# Reading a nanobody interface on a Polyangium esterase

The target is an esterase family protein from Polyangium, possibly a single domain of it, and the binder is a nanobody (VHH).

Target sequence: MNTEQVVVEGKDYTRTVWFIAGPQATEHPLCVFLDGEYYLERVGALPILQELIASQRIPQMSFAFVPSNGPQSRHEDFVCNDRFARFISEDLVRWARNRASTIRGERNLVCGLSLSGLASAHMTLTHPHVFSSALSQSGSFWWERKRFASLARAFPKISSRHWLSVGDQELEDNATHPPTGMRQEFTQVAGVQSAVDALKASGAKVRHHVFHGAHAFEPWRAELADALQWLCSA

Starting nanobody: QVQLVESGGGLVQPGGSLRLSCAASRSISDFYSVGWYRQAPGKERESVASHLSSGITNYADSVKGRFTISRDNAKNTVYLQMNSLKPEDTAVYYCTTRDRFDLEESWGQGTQVTVSS

Structure prediction before any mutation:
């Protein structure tokens, strides 16, 4: 896979993105990984994606790995932030389609873990015409006393497809998260359950995957192939 | 950032015991997890034990029943009690922390444990 580093400038954000172009001659989806540095370095996504494509478990596609801008920015950008959602869903996607005209403008995928898992699910609500599938690995759906669940229930119909996973050991509550002091009143398990229930109630296709483990890169790596295969099997 | 200072490593005969300590420069209750990794010569770094903020502990199969992780929040210290030591436990042992959600990890400098007759 040929990975290029490019600067993507949008209205409210600028990010240096790792981009992998899919087939030049065939229309194909874009799969966006938020927390792209973690997906590349800690999850080890590239070998997994190469094997999935080689074995035809997922279609050929373009990939964009969008790094975070540090811990402070993660607490701002990934918490149901409409400005960041526009950057990803509009500015990045436009840039990608200008770079590779065979990338389709709809039925694309967005992936994240922890706070970026929350952001990924949120983008299918704000930009359903761009993103139809989201991966949320141990998503932080406890955020603001489960505000995402309330947001999802306010949509009369959601037709997106979601892999929502969480470790069975993610049972901490009443925590405070540096650097901003963000409050966590509910467990990761409970937060993810609320998102599952809300999305299903509004019509989304949901795979609720409870793995054995904690909030850690190892289980996220272990499930990535199955998650992407399921998301792409619609 | 947090500074982690390990102590308690050394040379011990098979069947012996050691207790590793890890002093943290700030409250260990601020972290999602604390734990111990080890790296033997020519091998990849592996998890030995972890203690989640929820109280859950996890152990590698090779040390289960012999090693015990504990923490003292008042002293900002993490312990690894290592009993019934074997030559294959010889490694550099690293104290680790993981910050809540922001995915930052911190590592100590490591302490050598050598088990030999």
């Amino acid at each position: 896979m040929n990975t290029e580093q490019v600067v993507v400038e949008g209205k409210d954000y600028t990010r240096t993105v790792w981009f992998i172009a899919g087939p030049q001659a065939t229309e194909h989806p874009l799969c966006v990984f938020l927390d792209g540095e973690y997906y590349l370095e800690r999850v080890g996504a590239l070998p997994i994606l190469q094997e999935l494509i080689a074995s035809q478990r997922i279609p050929q596609m373009s990939f964009a790995f969008v790094p975070s801008n540090g811990p402070q920015s993660r607490h701002e950008d990934f918490v149901c932030n409409d400005r960041f959602a526009r950057f990803i869903s509009e500015d990045l996607v436009r840039w990608a389609r200008n770079r590779a005209s065979t990338i389709r403008g709809e039925r694309n995928l967005v992936c994240g873990l922890s706070l970026s898992g929350l952001a990924s699910a949120h983008m299918t609500l704000t930009h359903p015409h761009v993103f139809s599938s989201a991966l949320s690995q141990s998503g932080s759906f406890w955020w603001e006393r489960k505000r995402f669940a309330s947001l999802a229930r306010a949509f009369p119909k959601i037709s997106s497809r979601h892999w929502l996973s969480v470790g069975d050991q993610e049972l901490e509550d009443n925590a405070t998260h540096p650097p901003t002091g963000m409050r966590q009143e509910f467990t990761q398990v409970a937060g993810v359950q609320s998102a599952v229930d809300a999305l299903k109630a509004s019509g989304a296709k949901v795979r609720h995957h409870v793995f054995h483990g904690a909030h850690a890169f190892e289980p996220w790596r272990a499930e990535l192939a199955d998650a992407l295969q399921w998301l792409c099997s619609a | 950032q947090v500074q982690l200072v390990e102590s308690g490593g050394g040379l011990v005969q098979p069947g012996g015991s050691l207790r590793l300590s890890c002093a943290a420069s700030r409250s260990i209750s601020d972290f999602y997890s604390v734990g111990w990794y080890r790296q033997a010569p020519g091998k990849e770094r592996e998890s030995v034990a972890s203690h989640l903020s929820s109280g859950i502990t996890n152990y590698a199969d090779s040390v289960k029943g012999r090693f015990t992780i504990s923490r003292d929040n008042a002293k900002n210290t993490v312990y690894l009690q290592m009993n019934s030591l074997k030559p294959e436990d010889t490694a550099v042992y690293y104290c680790t922390t993981r910050d809540r959600f922001d995915l930052e990890e911190s590592w100590g400098q490591g302490t050598q444990v050598t088990v030999s007759s």

The site combines helical residues of the target, including Y38, R42, F217 and W220, with loop residues such as Q169, E172, A214 and H215. All structures and binding effects here are computed predictions, not measurements.

Each design alters the incumbent, the best nanobody so far. Substitutions are always in the binder, and numbering runs sequentially along each chain, without an antibody scheme.

## 1. F101L

F101, in CDR3, only grazes target R74 and H75. Does F101L undermine what the starting nanobody does well?

No, it is predicted to build on it, and it becomes the incumbent. L101 nestles against target L115, W142 and H177, while its backbone hydrogen-bonds to target R74. Binder D102 also gains a salt bridge to R74 and a hydrogen bond to target H75. Leucine probably fits a recess that the rigid phenyl ring cannot enter.

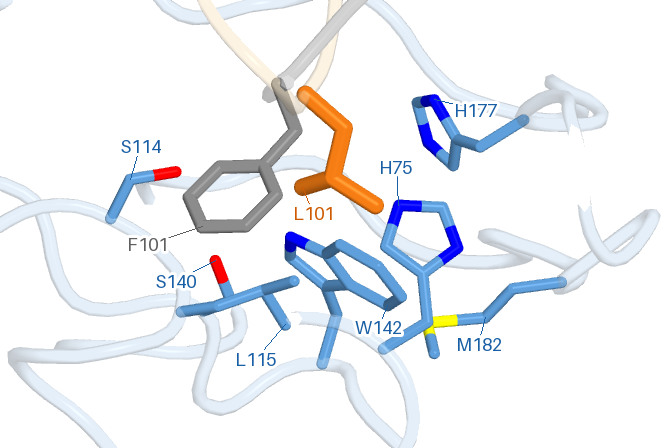
F101L is shown with the old side chain in gray, the new one in orange, and target residues including L115, W142 and H177 in blue. Dashes in these pictures mark polar contacts in a single prediction; a bond that most other predictions lack is treated as absent in the text.

## 2. I56M and L103M

I56, in CDR2, rests on target Q169, and L103, in CDR3, lies against target Y38, F217 and W220. What do I56M and L103M do to the strength of the complex?

They are predicted to weaken it greatly, so the incumbent stays. No reliable binding pose emerges. Methionine is more flexible than either original residue, but this pair cannot show which substitution is responsible.

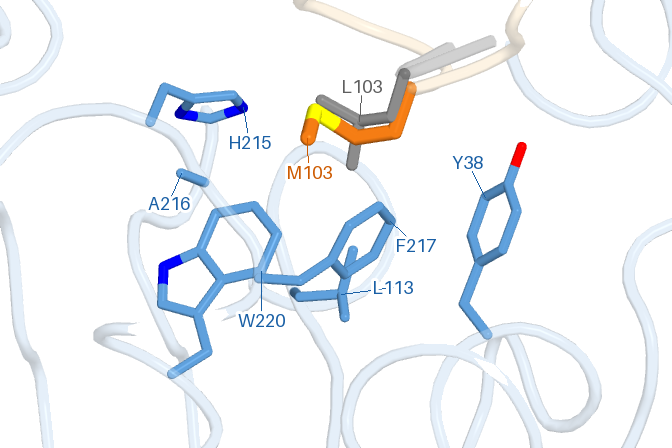
L103M is shown with target Y38, F217 and W220.

## 3. R100K

R100, in CDR3, forms a salt bridge with target E172 and packs against E172 and H177. Is R100K a gain, a loss or neutral for binding?

It is predicted to be neutral, and the incumbent stays. K100 gives up E172, keeps H177, and hydrogen-bonds to target Q184 and, through its backbone, to target H215. Either the new bonds compensate or the salt bridge contributes little.

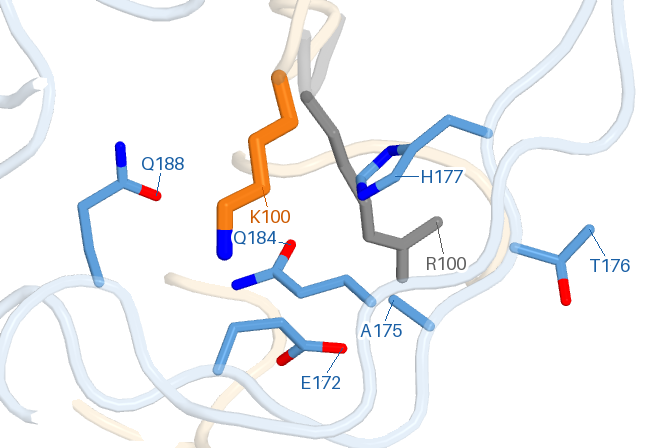
R100K is shown near target E172, H177 and Q184.

## 4. L52T

L52, in CDR2, sits against target A214. Imagine a binder differing from the incumbent only by L52T: how would its affinity compare?

Its predicted affinity is far lower, and the design is dropped. It finds no convincing pose. Threonine is shorter and more polar than leucine, so it probably covers the alanine's nonpolar surface poorly.

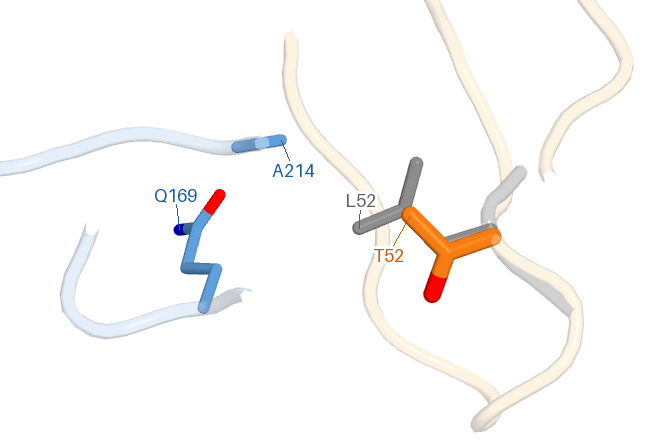
L52T is shown beside target Q169 and A214.

## 5. L103I

Binder L103 lies against the aromatic rings of target Y38, F217 and W220. If we make L103I, do we lose affinity?

Yes, predicted affinity falls steeply, and leucine stays. The placement of the binder becomes uncertain. Isoleucine matches leucine in size and hydrophobicity but branches closer to the backbone, which may prevent it from settling among the rings.

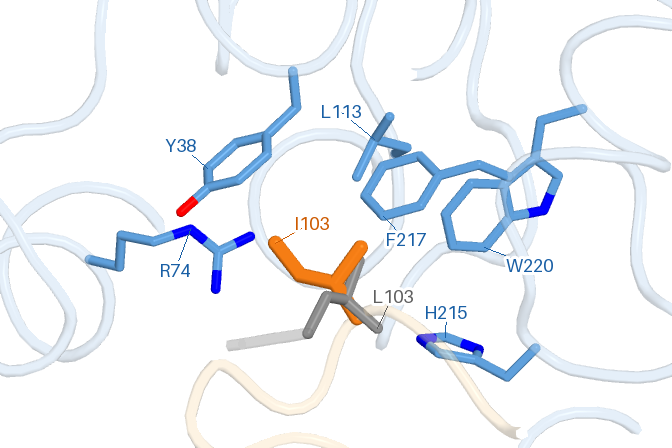
L103I is shown with target Y38, F217 and W220.

## 6. S54K

S54, in CDR2, has no lasting contact with the target. Should S54K be considered a gain-of-binding variant?

Yes, it is predicted to gain binding, and it becomes the incumbent. K54 packs on target L171 and forms a salt bridge with target D173. Binder L101 adds a backbone hydrogen bond to target S114 and binder E104 meets target P71, although binder S53 loses its hydrogen bond to target E172. A long, positive side chain plausibly suits this loop, where a leucine adjoins acidic residues.

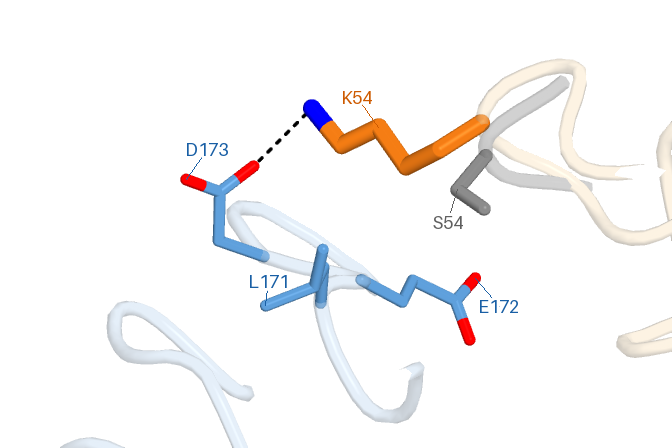
S54K is shown beside target L171, E172 and D173.

## 7. R98G

R98, in CDR3, lies close to the like charge of target R42. Does R98G undermine what the incumbent does well?

Yes, it is predicted to undermine it severely, and arginine stays. No dependable pose is found. Removing a repulsion should help, so the contacts do not explain this result. Glycine may leave CDR3 too flexible to hold its shape.

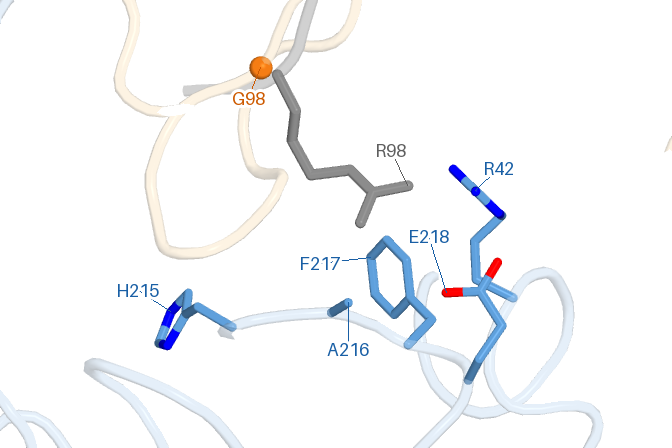
R98G is laid onto the earlier design's pose, near target R42, A216 and F217.

## 8. D99S and R100L

In CDR3, D99 makes no steady target contact, while R100 packs on target E172 and H177 and forms a salt bridge with E172. What do D99S and R100L do to the strength of the complex?

They are predicted to strengthen it greatly, and both enter the incumbent. S99 remains out of contact. L100 packs against target E172, H177 and H215, with a backbone hydrogen bond to H215. Binder Y32 now touches E172, and framework Y37 reaches target R42 and E218. Snug packing may matter more than charge at position 100, but D99S could also reshape the loop, so the credit belongs to the pair.

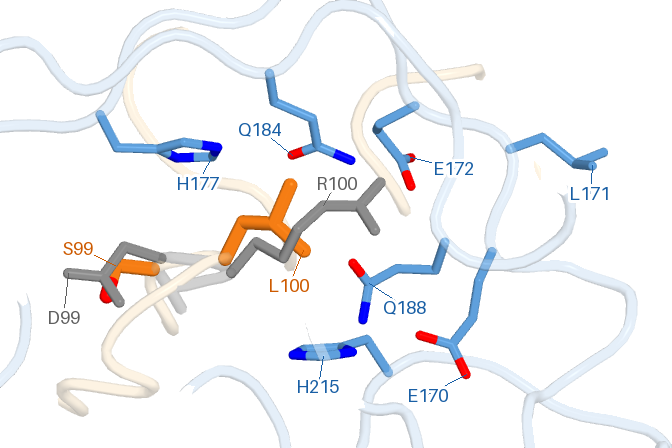
R100L and D99S are shown near target E172, H177 and H215.

## 9. K54S

Binder K54 now lies along target L171 and E172. Does the reversion K54S count as a gain, a loss or neutral?

It is a large predicted loss, so lysine stays. S54 still touches L171 but misses E172. Binder Y32 also leaves E172, and binder Y37 loses its hydrogen bonds to target R42 and E218. Lysine is favored even though its D173 salt bridge is absent from the incumbent, suggesting that its reach and general attraction to the acidic loop matter.

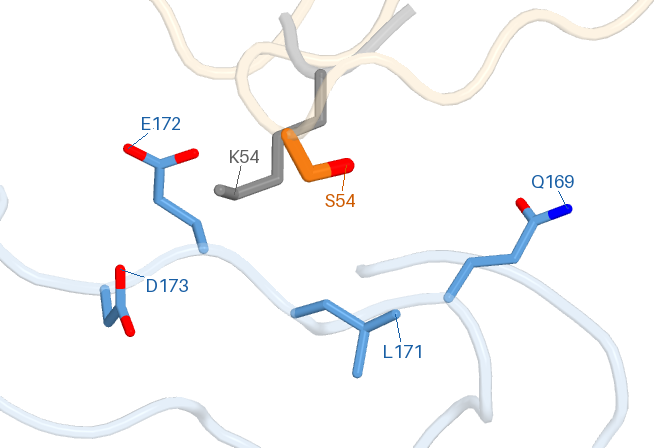
K54S is shown beside target L171, E172 and D173.

## 10. L101M and E105D

In CDR3, L101 packs on target H75, L115, W142 and H177, with backbone hydrogen bonds to R74 and S114. Binder E105 packs and forms a salt bridge with target R42. How would a version carrying L101M and E105D compare in affinity?

Its expected affinity is much lower, and it is set aside. M101 loses H75 and S114, while the shorter D105 keeps the salt bridge without the packing. Binder L100 also loses its backbone bond to target H215. Both substitutions preserve chemical class but seem to loosen the fit, and their effects cannot be separated.

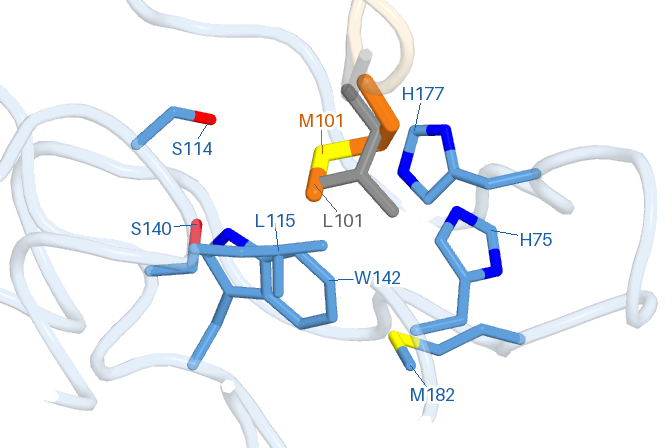
L101M is shown among target H75, S114, L115, W142 and H177.

## 11. Y32F and R98K

Y32, in CDR1, packs on target E172 and H215 and hydrogen-bonds to the H215 backbone. Binder R98 now rests on target F217, still near R42. If we make Y32F and R98K, do we lose affinity?

Yes, modelled affinity drops sharply, and the incumbent stays. F32 touches target A214 and H215 but has no hydroxyl for the hydrogen bond. K98 leaves F217 and merely brushes target H215 and A216. The missing hydroxyl, the loss of arginine's broad, flat tip, or both could be responsible.

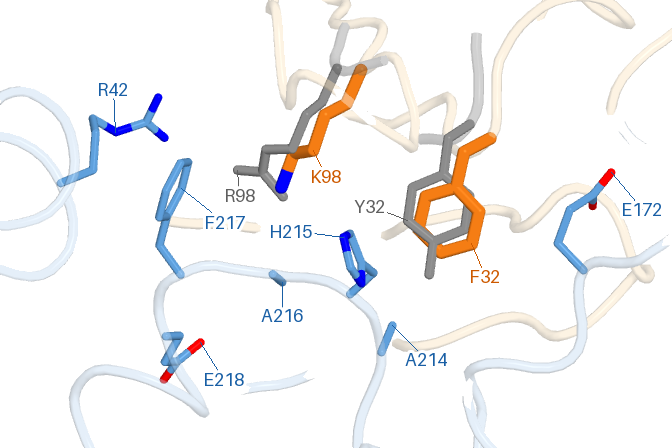
Y32F and R98K are shown near target R42, E172, H215 and F217.

## 12. L100V and L103Y

Binder L100 contacts target E172, H177 and H215. Binder L103 packs on target Y38, H215, F217 and W220, with a backbone hydrogen bond to Y38. Do L100V and L103Y make a gain-of-binding variant?

No, they are predicted to lose much binding, and neither is kept. V100 loses E172 and the backbone bond to H215. Y103 keeps its packing partners and hydrogen-bonds to H215, but the Y38 bond disappears, as do binder Y37's contacts with target R42 and E218. Valine may be too short, or tyrosine bulky enough to shift the binder.

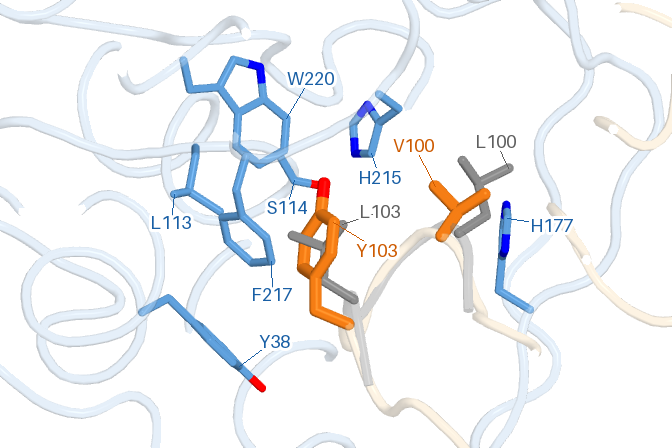
L103Y and L100V are shown with target Y38, H177, H215, F217 and W220.

## 13. N58W and L103M

N58, in CDR2, hydrogen-bonds to target Q169, while binder L103 occupies the aromatic patch around target F217. Do N58W and L103M undermine what the incumbent does well?

Yes, the predicted setback is large, and the incumbent stays. W58 finds no stable partner, and binder Y37 again loses target R42 and E218. M103 keeps leucine's contacts and adds target A216. Suspicion falls on replacing a small polar amide with a bulky ring, though this design alone cannot establish that.

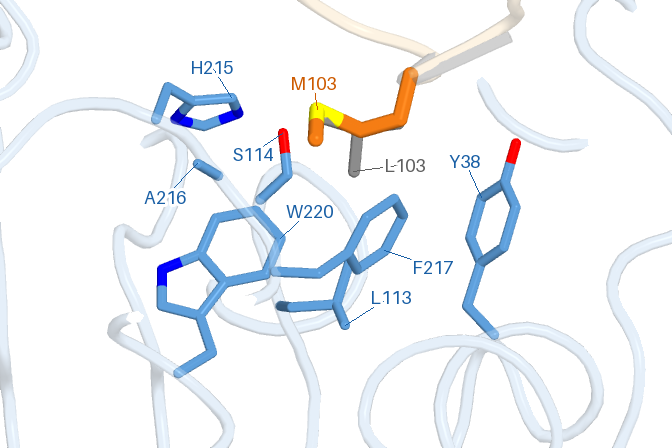
L103M is shown with target Y38, A216, F217 and W220.

## 14. L103M

Binder L103 sits against target Y38, H215, F217 and W220. What does L103M alone do to the strength of the complex?

Nothing notable is predicted, so the incumbent stays. M103 retains those contacts and the backbone bond to Y38, and also touches target S114. Like leucine, methionine is unbranched next to the backbone, which may explain its fit. This implicates N58W in design 13 and, less firmly because the incumbent has changed, I56M in design 2.

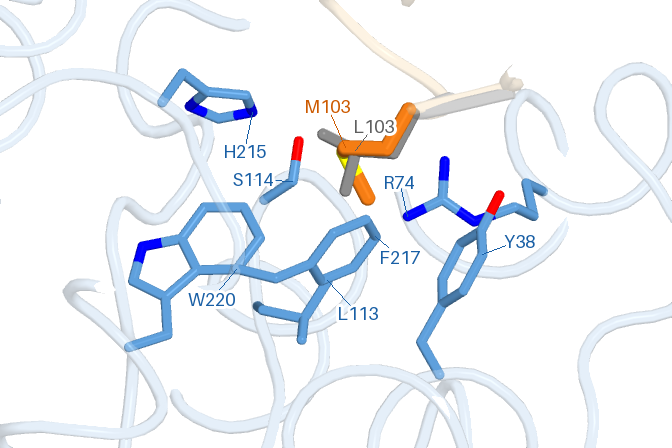
L103M is shown with target Y38, S114, H215, F217 and W220.

## 15. Y32A and D102W

Binder Y32 engages target E172 and H215. D102, in CDR3, packs on target P71 and H75, forms a salt bridge with R74, and hydrogen-bonds to H75 and, through its backbone, Y38. Are Y32A and D102W together a gain, a loss or neutral?

They are a large predicted loss, and both are discarded. A32 scarcely reaches E172. W102 keeps Y38 and P71 and adds target P178 and P179, but gives up R74 and H75. The new packing apparently cannot repay the polar bonds lost at both positions, though neither substitution is tested alone.

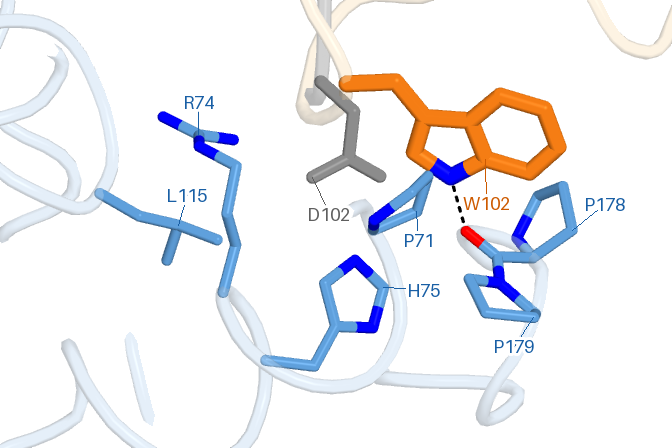
D102W is shown near target P71, R74, H75, P178 and P179.

## What this target wants

The best nanobody is design 8, carrying S54K, D99S, R100L and F101L. It has a confidently modelled interface and is predicted to bind far better than the starting one.

Its sequence: QVQLVESGGGLVQPGGSLRLSCAASRSISDFYSVGWYRQAPGKERESVASHLSKGITNYADSVKGRFTISRDNAKNTVYLQMNSLKPEDTAVYYCTTRSLLDLEESWGQGTQVTVSS

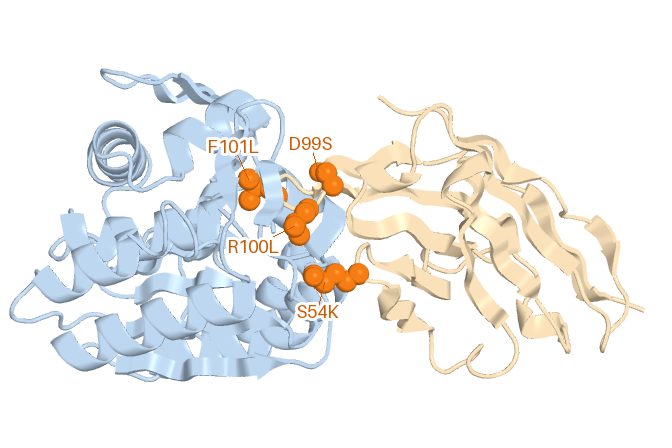
The whole complex is shown with the target in pale blue, the binder in pale orange and the side chains that differ from the start as orange spheres.

The predictions favor a CDR3 with closely fitting aliphatic side chains: leucine at 101 against target L115, W142 and H177, and leucine or methionine at 103 against target Y38, F217 and W220. Leucine at 100, beside target H177 and H215, is favored together with serine at 99. In CDR2, they favor leucine at 52 over target A214 and lysine at 54 along the acidic loop.

Evidence from paired substitutions also supports keeping binder Y32 for target H215, I56 and N58 for Q169, D102 for R74 and H75, and E105 for R42. Framework Y37's bond to target R42 vanishes in many poorer designs, making it a possible sign of good seating.

The predictions disfavor threonine at binder position 52, serine at 54, phenylalanine at 101 and isoleucine at 103. They also favor keeping binder R98 over glycine, despite the like charge nearby. On this target, even a chemically conservative substitution needs the right length and branching.